The target is the BnaA09g54690D protein from Brassicales.

Target sequence: MAFPETHLHMPIRSISLPSRIHPPSAKFQAALSQLHTCHNSSSSDSQSLQISLLNLSELYHSLHQLNHSLPTAQAEHSLDVSTTLLDSCDAARNLILNLREHLLSLQSALRRKGKSMEVQIKEYFVFRKKIKKETSKLVLGLKKLDSSETTALAVSLFRSLFTFLSTASAMKTNTCTLRFVSKLIGGGGRSSTSIMSELHNLDLVLRSDGDNSKEVKKALEILEERTEGLEAALDSLFKSLVQYRVYLLNILTTHS

Starting binder sequence: MSEKERRRRMRYLVYDTELAQRRAKRWKGEDASLEEFEEGLDELELMFDSLLNQVEKIKEKLKQ

A model of the two together, with the target as the first chain:
């Protein structure tokens, strides 16, 4: 990416130079501002991810409504980028849907108070390892994309989402290490909280010894709500990306 | 139409046909609410219209 080093309001580069660009809507400007603010943050929880996905959806919806013809080469490039973004959006939604199935199975096993809980925890962690493997491949694909301002925001957001889905597996520490670190930090939880996602928290309570059914139930209830929100936001983004892709295809059909 | 352009347009048709199939498969199907069903139809119509337009343009260019 070749942004100049100014702090706050860099104009969208070169692609929008002709005076034929219509003014962005207030919704477009608000979405862009929020996405830049979240992009500059050190970490994101699931609610921040959901808000960012919805704003990215609005951004692409607004791009489709900016009605100037793109040059054919620019439209072709944007089509190729949209392929990767749509594939990433589908992959993220599939991972979240599969995750929700596992959360439901854990909730059901917890209600039954039986041997099935051990089986469901085992299957859950097998799935968590699968997520880590799949998201690594998806992040590699995203790194190959061009660094236009809109694309960079989308890539950053998908990387944050895939990190959220995989982080608990990447931050393995034994129980003694966690206890020791907690004592040294003295309860400075705000910085640690921004690193510890809702999913990481579920992993920790599922691995804990002893009876922690209350903590597990609470963690599952939180994640049910949060994954539902993420799924809805991904559906909204998918629709906007499809509309944007159709707009790009129409440019190529008209200009050829 | 150059060979490079023809290959590119075929690549789009293949991908966008698959994309429409993925959308249809993710539709709740028999369990969709009326609103979800109508929304799904609107989305599929948008995608099929786009595919048809692409096919028509290619056929027009081939006649030239």
């Amino acid at each position: 990416m070749a942004f100049p080093e100014t702090h706050l309001h860099m104009p969208i580069r070169s692609i929008s130079l002709p005076s034929r660009i219509h003014p962005p809507s207030a919704k477009f400007q608000a979405a862009l501002s929020q996405l830049h603010t979240c992009h500059n943050s050190s970490s994101s929880d699931s609610q921040s991810l959901q808000i960012s996905l919805l704003n990215l959806s609005e951004l692409y919806h607004s791009l489709h409504q900016l009605n100037h013809s793109l040059p054919t080469a620019q439209a072709e490039h944007s089509l190729d980028v949209s392929t990767t973004l749509l594939d990433s959006c589908d992959a993220a939604r599939n991972l979240i849907l599969n995750l929700r199935e596992h959360l439901l199975s854990l909730q059901s096993a917890l209600r039954r108070k039986g041997k099935s809980m051990e089986v469901q925890i085992k299957e859950y962690f097998v799935f968590r390892k699968k997520i880590k493997k799949e998201t690594s491949k998806l992040v590699l694909g995203l790194k190959k994309l061009d660094s236009s301002e809109t694309t960079a925001l989308a890539v950053s957001l998908f990387r944050s989402l895939f990190t959220f889905l995989s982080t608990a597996s990447a931050m393995k520490t034994n129980t003694c290490t966690l206890r020791f670190v907690s004592k040294l930090i003295g309860g400075g939880g705000r910085s640690s909280t921004s690193i510890m996602s809702e999913l990481h928290n579920l992993d920790l309570v599922l691995r804990s010894d002893g009876d922690n059914s209350k903590e597990v139930k609470k963690a599952l209830e939180i994640l049910e709500e949060r994954t539902e929100g993420l799924e809805a936001a991904l559906d909204s983004l998918f629709k906007s990306l499809v509309q944007y892709r159709v707009y790009l295809l129409n440019i190529l059909t008209t200009h050829s | 139409m150059s060979e490079k352009e023809r290959r590119r347009r075929m690549r789009y048709l293949v991908y966008d046909t698959e994309l429409a199939q993925r959308r249809a498969k993710r539709w709740k199907g028999e369990d969709a609410s009326l609103e979800e069903f109508e929304e799904g139809l609107d989305e599929l119509e948008l995608m099929f219209d786009s595919l048809l337009n692409q096919v028509e343009k290619i056929k027009e260019k081939l006649k030239q």

All structures and binding outcomes described here are computed predictions, not measurements.

## Variant 1

Problem: The starting binder is the first template, the design to beat. In its first helix, Y15 lies against target T83, D87 and R245, hydrogen bonding to D87 and the T83 backbone. What does Y15→R do?

Solution: The variant ranks far lower. Arginine keeps only a contact with T83. A flexible cation probably substitutes poorly for a ring beside the target's positive R245.

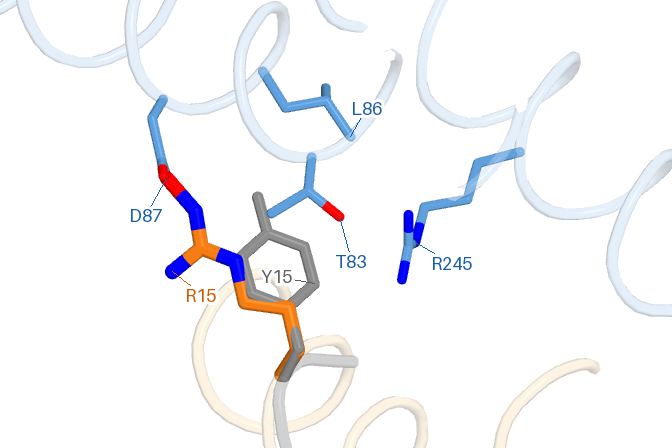
Y15→R near target T83, D87 and R245, with the old side chain gray, the new one orange and target residues blue. Here and below, any dashes link polar atoms that lie close in one sampled model; some don't hold up in repeat predictions, and the text doesn't count them.

## Variant 2

Problem: Binder Y12, a turn earlier, rests against target L79, L249 and L252. How does Y12→R fare?

Solution: The ranking is about level, and the template stays. Arginine retains L79 and L249, loses L252 and forms a salt bridge with target E76, which may offset the lost packing.

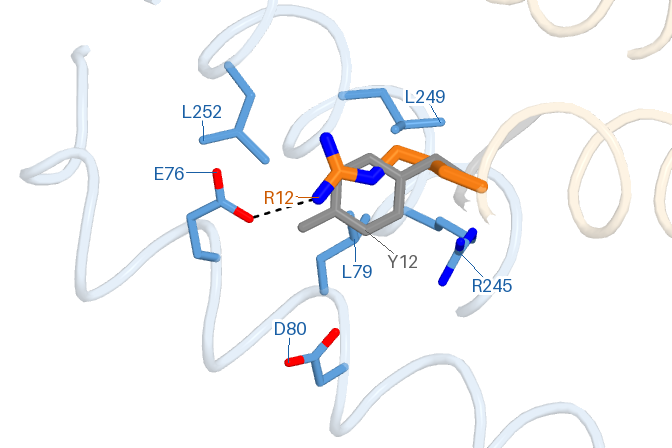
Y12→R with target E76, L79, L249 and L252.

## Variant 3

Problem: Late in the first helix, binder R26 pairs with target D90 but also touches the like-charged R93. What follows from R26→Q?

Solution: Predicted affinity is essentially unchanged, so the template stands. Glutamine hydrogen bonds to D90 and still touches R93. Losing an attraction and a repulsion together may even out.

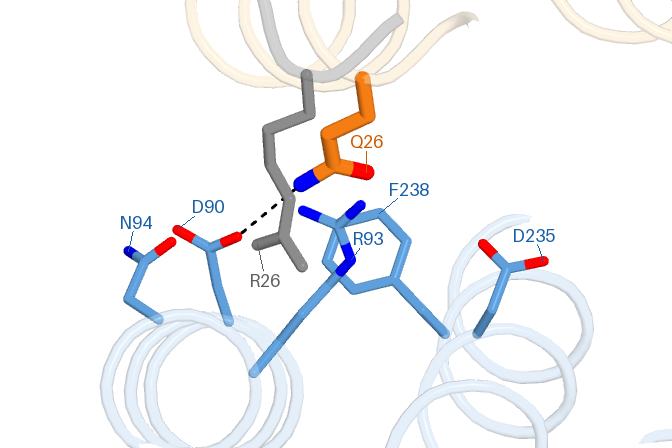
R26→Q with target D90 and R93.

## Variant 4

Problem: In the second helix, binder E39 forms a salt bridge with target K239. What is the effect of E39→L?

Solution: The modelled interface improves, and this becomes the template. Leucine makes no lasting target contact, while binder R23 takes over the salt bridge to target D90 from R26. The benefit may be indirect, since leucine's own contacts cannot explain it.

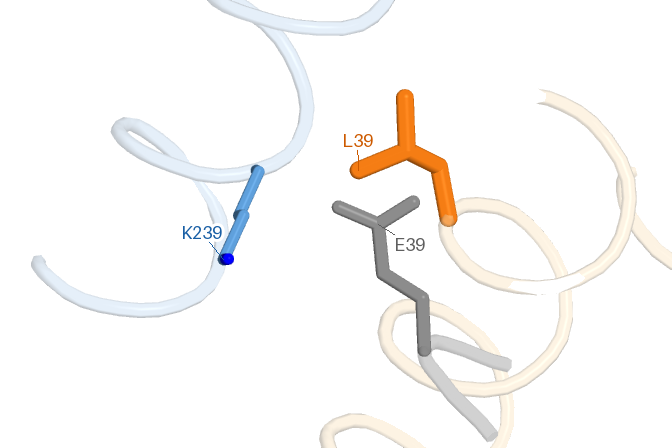
E39→L with target K239.

## Variant 5

Problem: Binder Y12 covers the target's leucines and D16 pairs with target R245. In the second helix, Q54 touches target L249 and K57 touches T253. What happens with Y12→F + D16→V + Q54→N + K57→T?

Solution: The variant ranks far lower, and the binder cannot be placed reliably. Leaving R245 without its acidic partner is a plausible cause, but the four replacements cannot be separated.

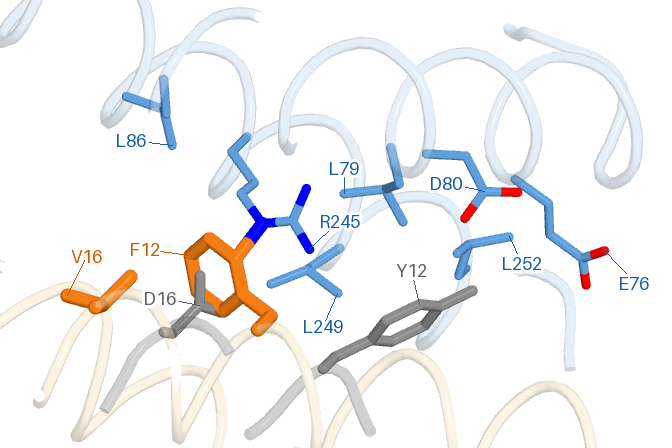
Y12→F + D16→V with target L79, R245, L249 and L252.

## Variant 6

Problem: Binder Y15 hydrogen bonds to target T83 and D87, while R26 now contacts target R93, N94 and N98. How does Y15→W + R26→Y compare?

Solution: Predicted affinity is lower. Tryptophan lies against target T83, L86 and R245 without the old hydrogen bonds. The new tyrosine bonds to R93 and reaches L97. The added packing may not repay the lost polar contacts, though either replacement could be responsible.

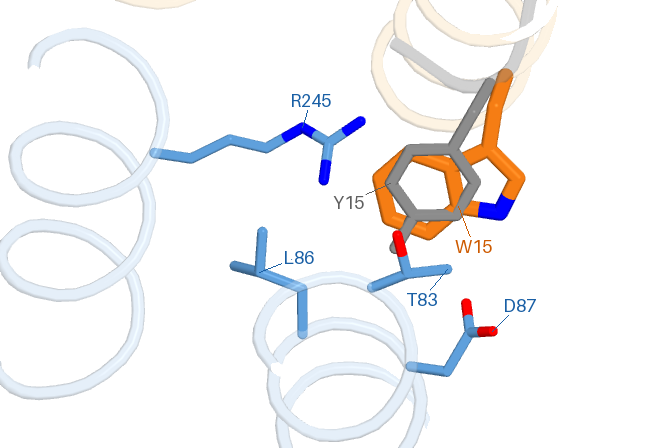
Y15→W with target T83, L86, D87 and R245.

## Variant 7

Problem: Binder Y12 sits on target L79, L249 and L252. What does a larger ring, Y12→W, do there?

Solution: The modelled interface deteriorates. Tryptophan keeps all three leucines and adds target E76, but the distant salt bridge from binder R23 to target D235 disappears. The extra bulk may shift the helix.

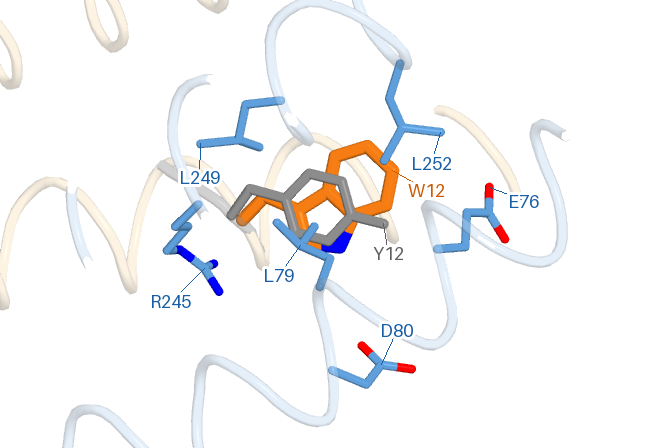
Y12→W with target E76, L79, L249 and L252.

## Variant 8

Problem: Binder R9 hydrogen bonds to the target's terminal S256. Binder R23 pairs with target D90 and D235 and touches F238, close to R93. What comes of R9→Q + R23→K?

Solution: Predicted affinity is much lower. Glutamine finds no stable partner, and lysine is left near the like-charged R93 with neither salt bridge. Repulsion without compensation may contribute, though the share of each replacement is unknown.

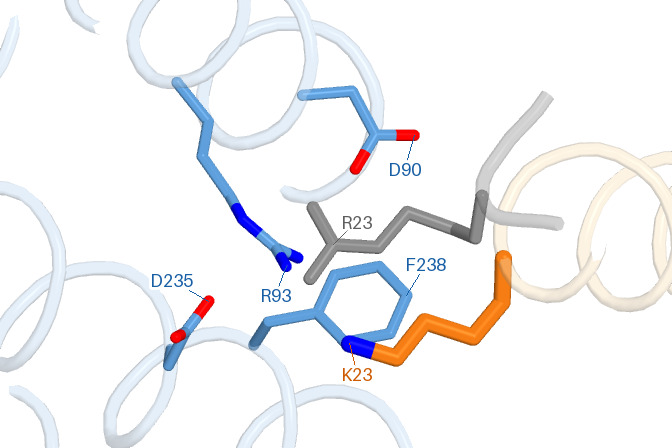
R23→K with target D90, R93, D235 and F238.

## Variant 9

Problem: Near the binder's two ends, R8 forms a salt bridge with target E76 and K61 hydrogen bonds to the backbone of target S256. How does R8→Y + K61→Y rank?

Solution: It ranks far lower. The tyrosines touch the same partners, but both polar links vanish, and binder Y12 loses target L252. This end of the site seems to suit long, basic side chains.

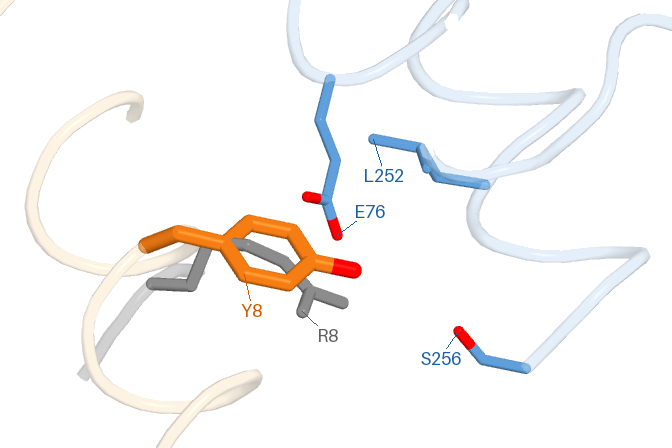
R8→Y with target E76, L252 and S256.

## Variant 10

Problem: In the current template, R11 of the first helix has no persistent target contact. Does R11→K matter?

Solution: The ranking hardly moves, and the template is kept. Lysine forms a salt bridge with target D80, but such a pair may be worth little if water competes for both charges.

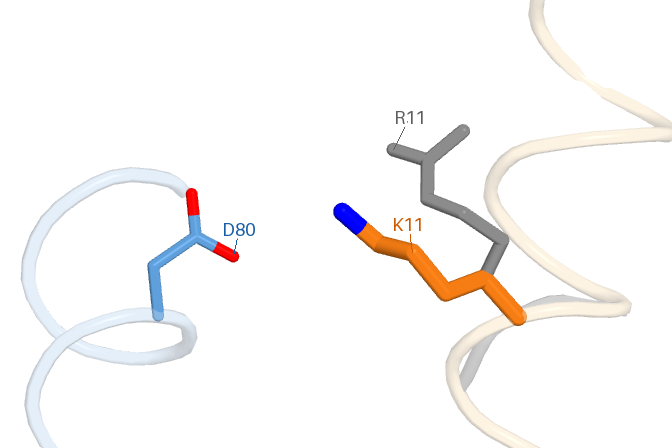
R11→K with target D80.

## Variant 11

Problem: Binder Y12 meets the target's leucines and D16 pairs with target R245. On the second helix, L46 touches target V242 and Q243, and K57 touches T253. What does Y12→F + D16→L + L46→R + K57→R do?

Solution: The variant ranks far lower, with no dependable binding arrangement. As in variant 5, D16 turns hydrophobic, but both variants also alter positions 12 and 57. A new charge beside target V242 could add to the cost.

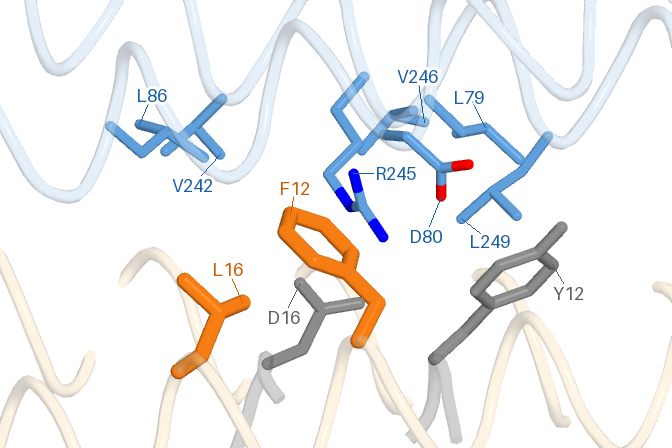
Y12→F + D16→L with target L79, R245 and L249.

## Variant 12

Problem: Binder Y15 hydrogen bonds to target T83 and D87. Binder K28 pairs with target E231 near the like-charged R100. What results from Y15→F + K28→A?

Solution: The modelled interface deteriorates. Phenylalanine contacts target T83, L86, D87 and R245 but lacks a hydroxyl for hydrogen bonding, and alanine loses E231. Either loss could account for the decline.

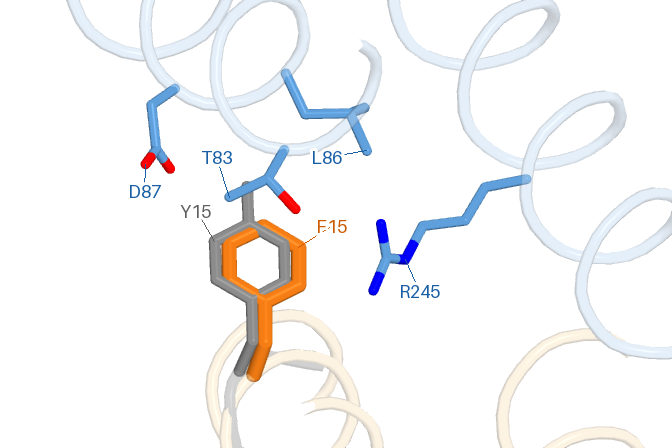
Y15→F with target T83, L86, D87 and R245.

## Variant 13

Problem: Binder R23 spans target D90 and D235 and leans on F238. How does R23→H fare?

Solution: Predicted affinity is lower. Histidine only grazes target F238 and K239. Shorter and mostly neutral, it forms neither salt bridge, and nothing in this template appears to make up the difference.

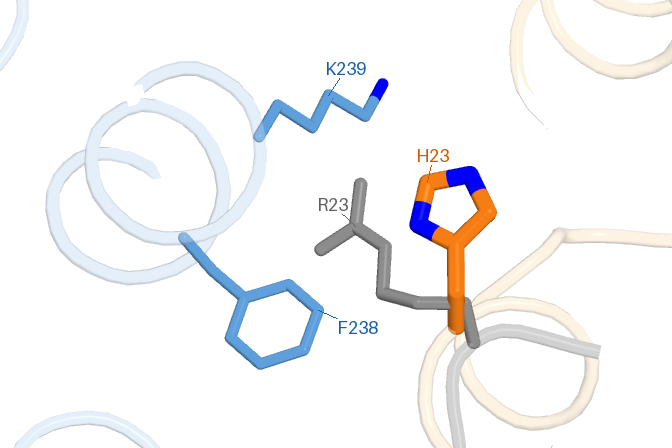
R23→H with target F238 and K239, the old binder superimposed on the new pose.

## Variant 14

Problem: The ring of binder Y15 lies against target T83, D87 and R245. What happens with Y15→T, a smaller residue that also has a hydroxyl?

Solution: The variant ranks far lower. Threonine touches only T83. It is probably too short to fill the space or bring its hydroxyl to D87.

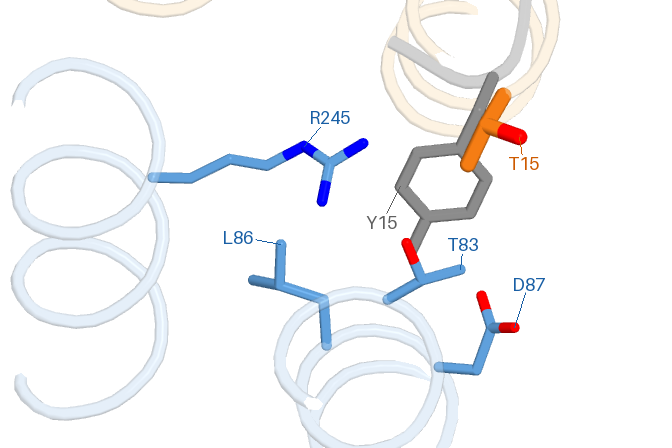
Y15→T with target T83, D87 and R245.

## Variant 15

Problem: Binder R26 contacts target R93, N94 and N98, while E30, in the loop between the binder's helices, has no regular partner. What does R26→Y + E30→R do?

Solution: Predicted affinity is higher, and both replacements enter the template. Tyrosine lies along target R93, N94 and L97. Arginine touches L97 and forms a salt bridge with E231. The pair likely extends the interface and puts a positive charge beside a target acid, though neither replacement is tested alone.

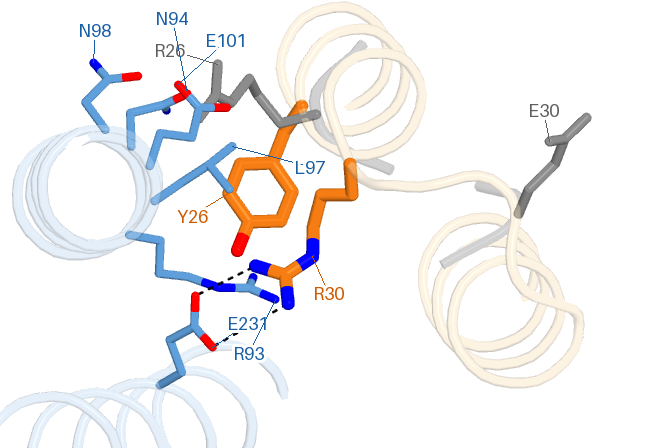
R26→Y + E30→R with target R93, N94, L97 and E231.

## Variant 16

Problem: Binder Y15 still contacts target T83, D87 and R245, and Q54 in the second helix touches target L249. How does Y15→K + Q54→M compare?

Solution: The modelled interface deteriorates sharply. Methionine keeps L249, but lysine holds only T83, and binder Y12 loses target L249 and L252. The resemblance to variants 1 and 14 suggests that the missing ring is the main cause.

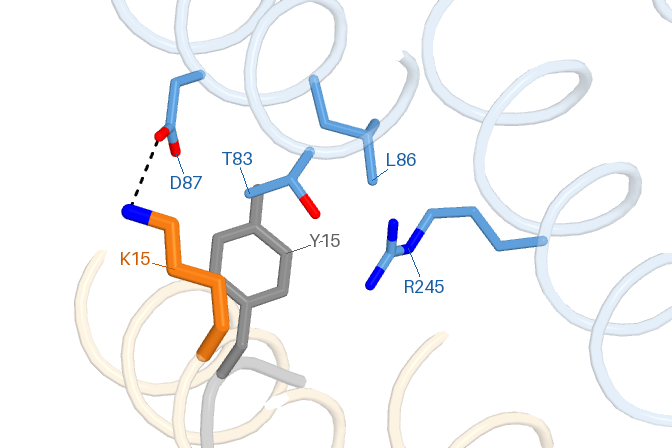
Y15→K with target T83, D87 and R245.

## Variant 17

Problem: In the first helix, binder Y15 bonds to target T83 and D87, and R23 pairs with D90 while touching R93 and F238. In the second, E43 pairs with target R93 and touches F238, while E56 has no stable contact. What comes of Y15→W + R23→H + E43→L + E56→K?

Solution: The variant ranks higher and becomes the template. Tryptophan rests against target T83, L86 and R245. Histidine hydrogen bonds to R93 and touches F238. Leucine covers F238, K239 and V242, and lysine stays uninvolved.

Y15→W and R23→H each appeared in a lower-ranking variant, so their surroundings evidently matter. Better hydrophobic packing around target F238 is a plausible explanation, but no single replacement can be credited.

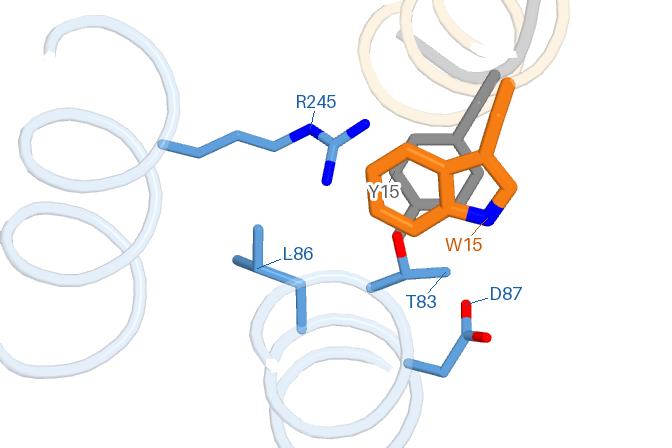
Y15→W with target T83, L86, D87 and R245.

## The final design

Variant 17 is the best overall, ranking far higher than the start with a confidently predicted interface. It carries Y15→W + R23→H + R26→Y + E30→R + E39→L + E43→L + E56→K.

Final binder sequence: MSEKERRRRMRYLVWDTELAQRHAKYWKGRDASLEEFELGLDLLELMFDSLLNQVKKIKEKLKQ

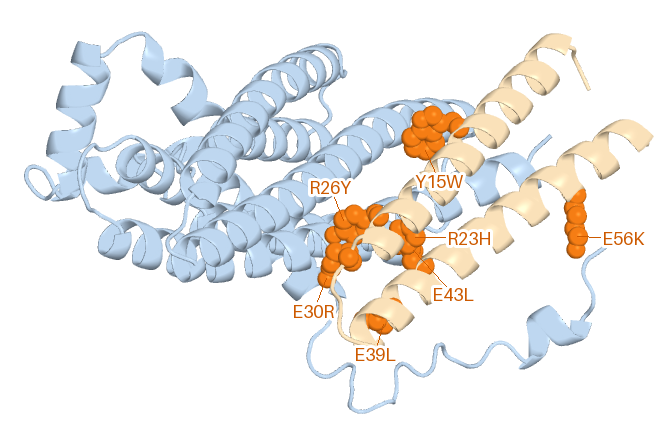
The final complex, with the target pale blue, the binder pale orange and side chains that differ from the start as orange spheres.

## What the target wants

The predictions favor an aromatic ring at binder position 15, against target T83 and R245: tyrosine, or tryptophan in the final combination. Binder Y12 covers target L79, L249 and L252, and arginine does about as well there. Leucines at binder positions 19 and 43 meet the hydrophobic surface around target F238, with H23 alongside. Toward the loop, the favored pairing is Y26 with R30, which reaches target L97, E231 and D235.

Around this packing, the best design keeps complementary charges: binder R8 with target E76, D16 with R245, and R22 with D87 and D90. Not every salt bridge helps, since adding one at binder position 11 changes little and E39→L improves the ranking while removing one.

The predictions argue against small or basic residues at binder position 15, tryptophan at 12, and replacing R23 without supporting changes. Hydrophobic residues at 16 and tyrosines at 8 and 61 also look risky, although they are seen only in combinations.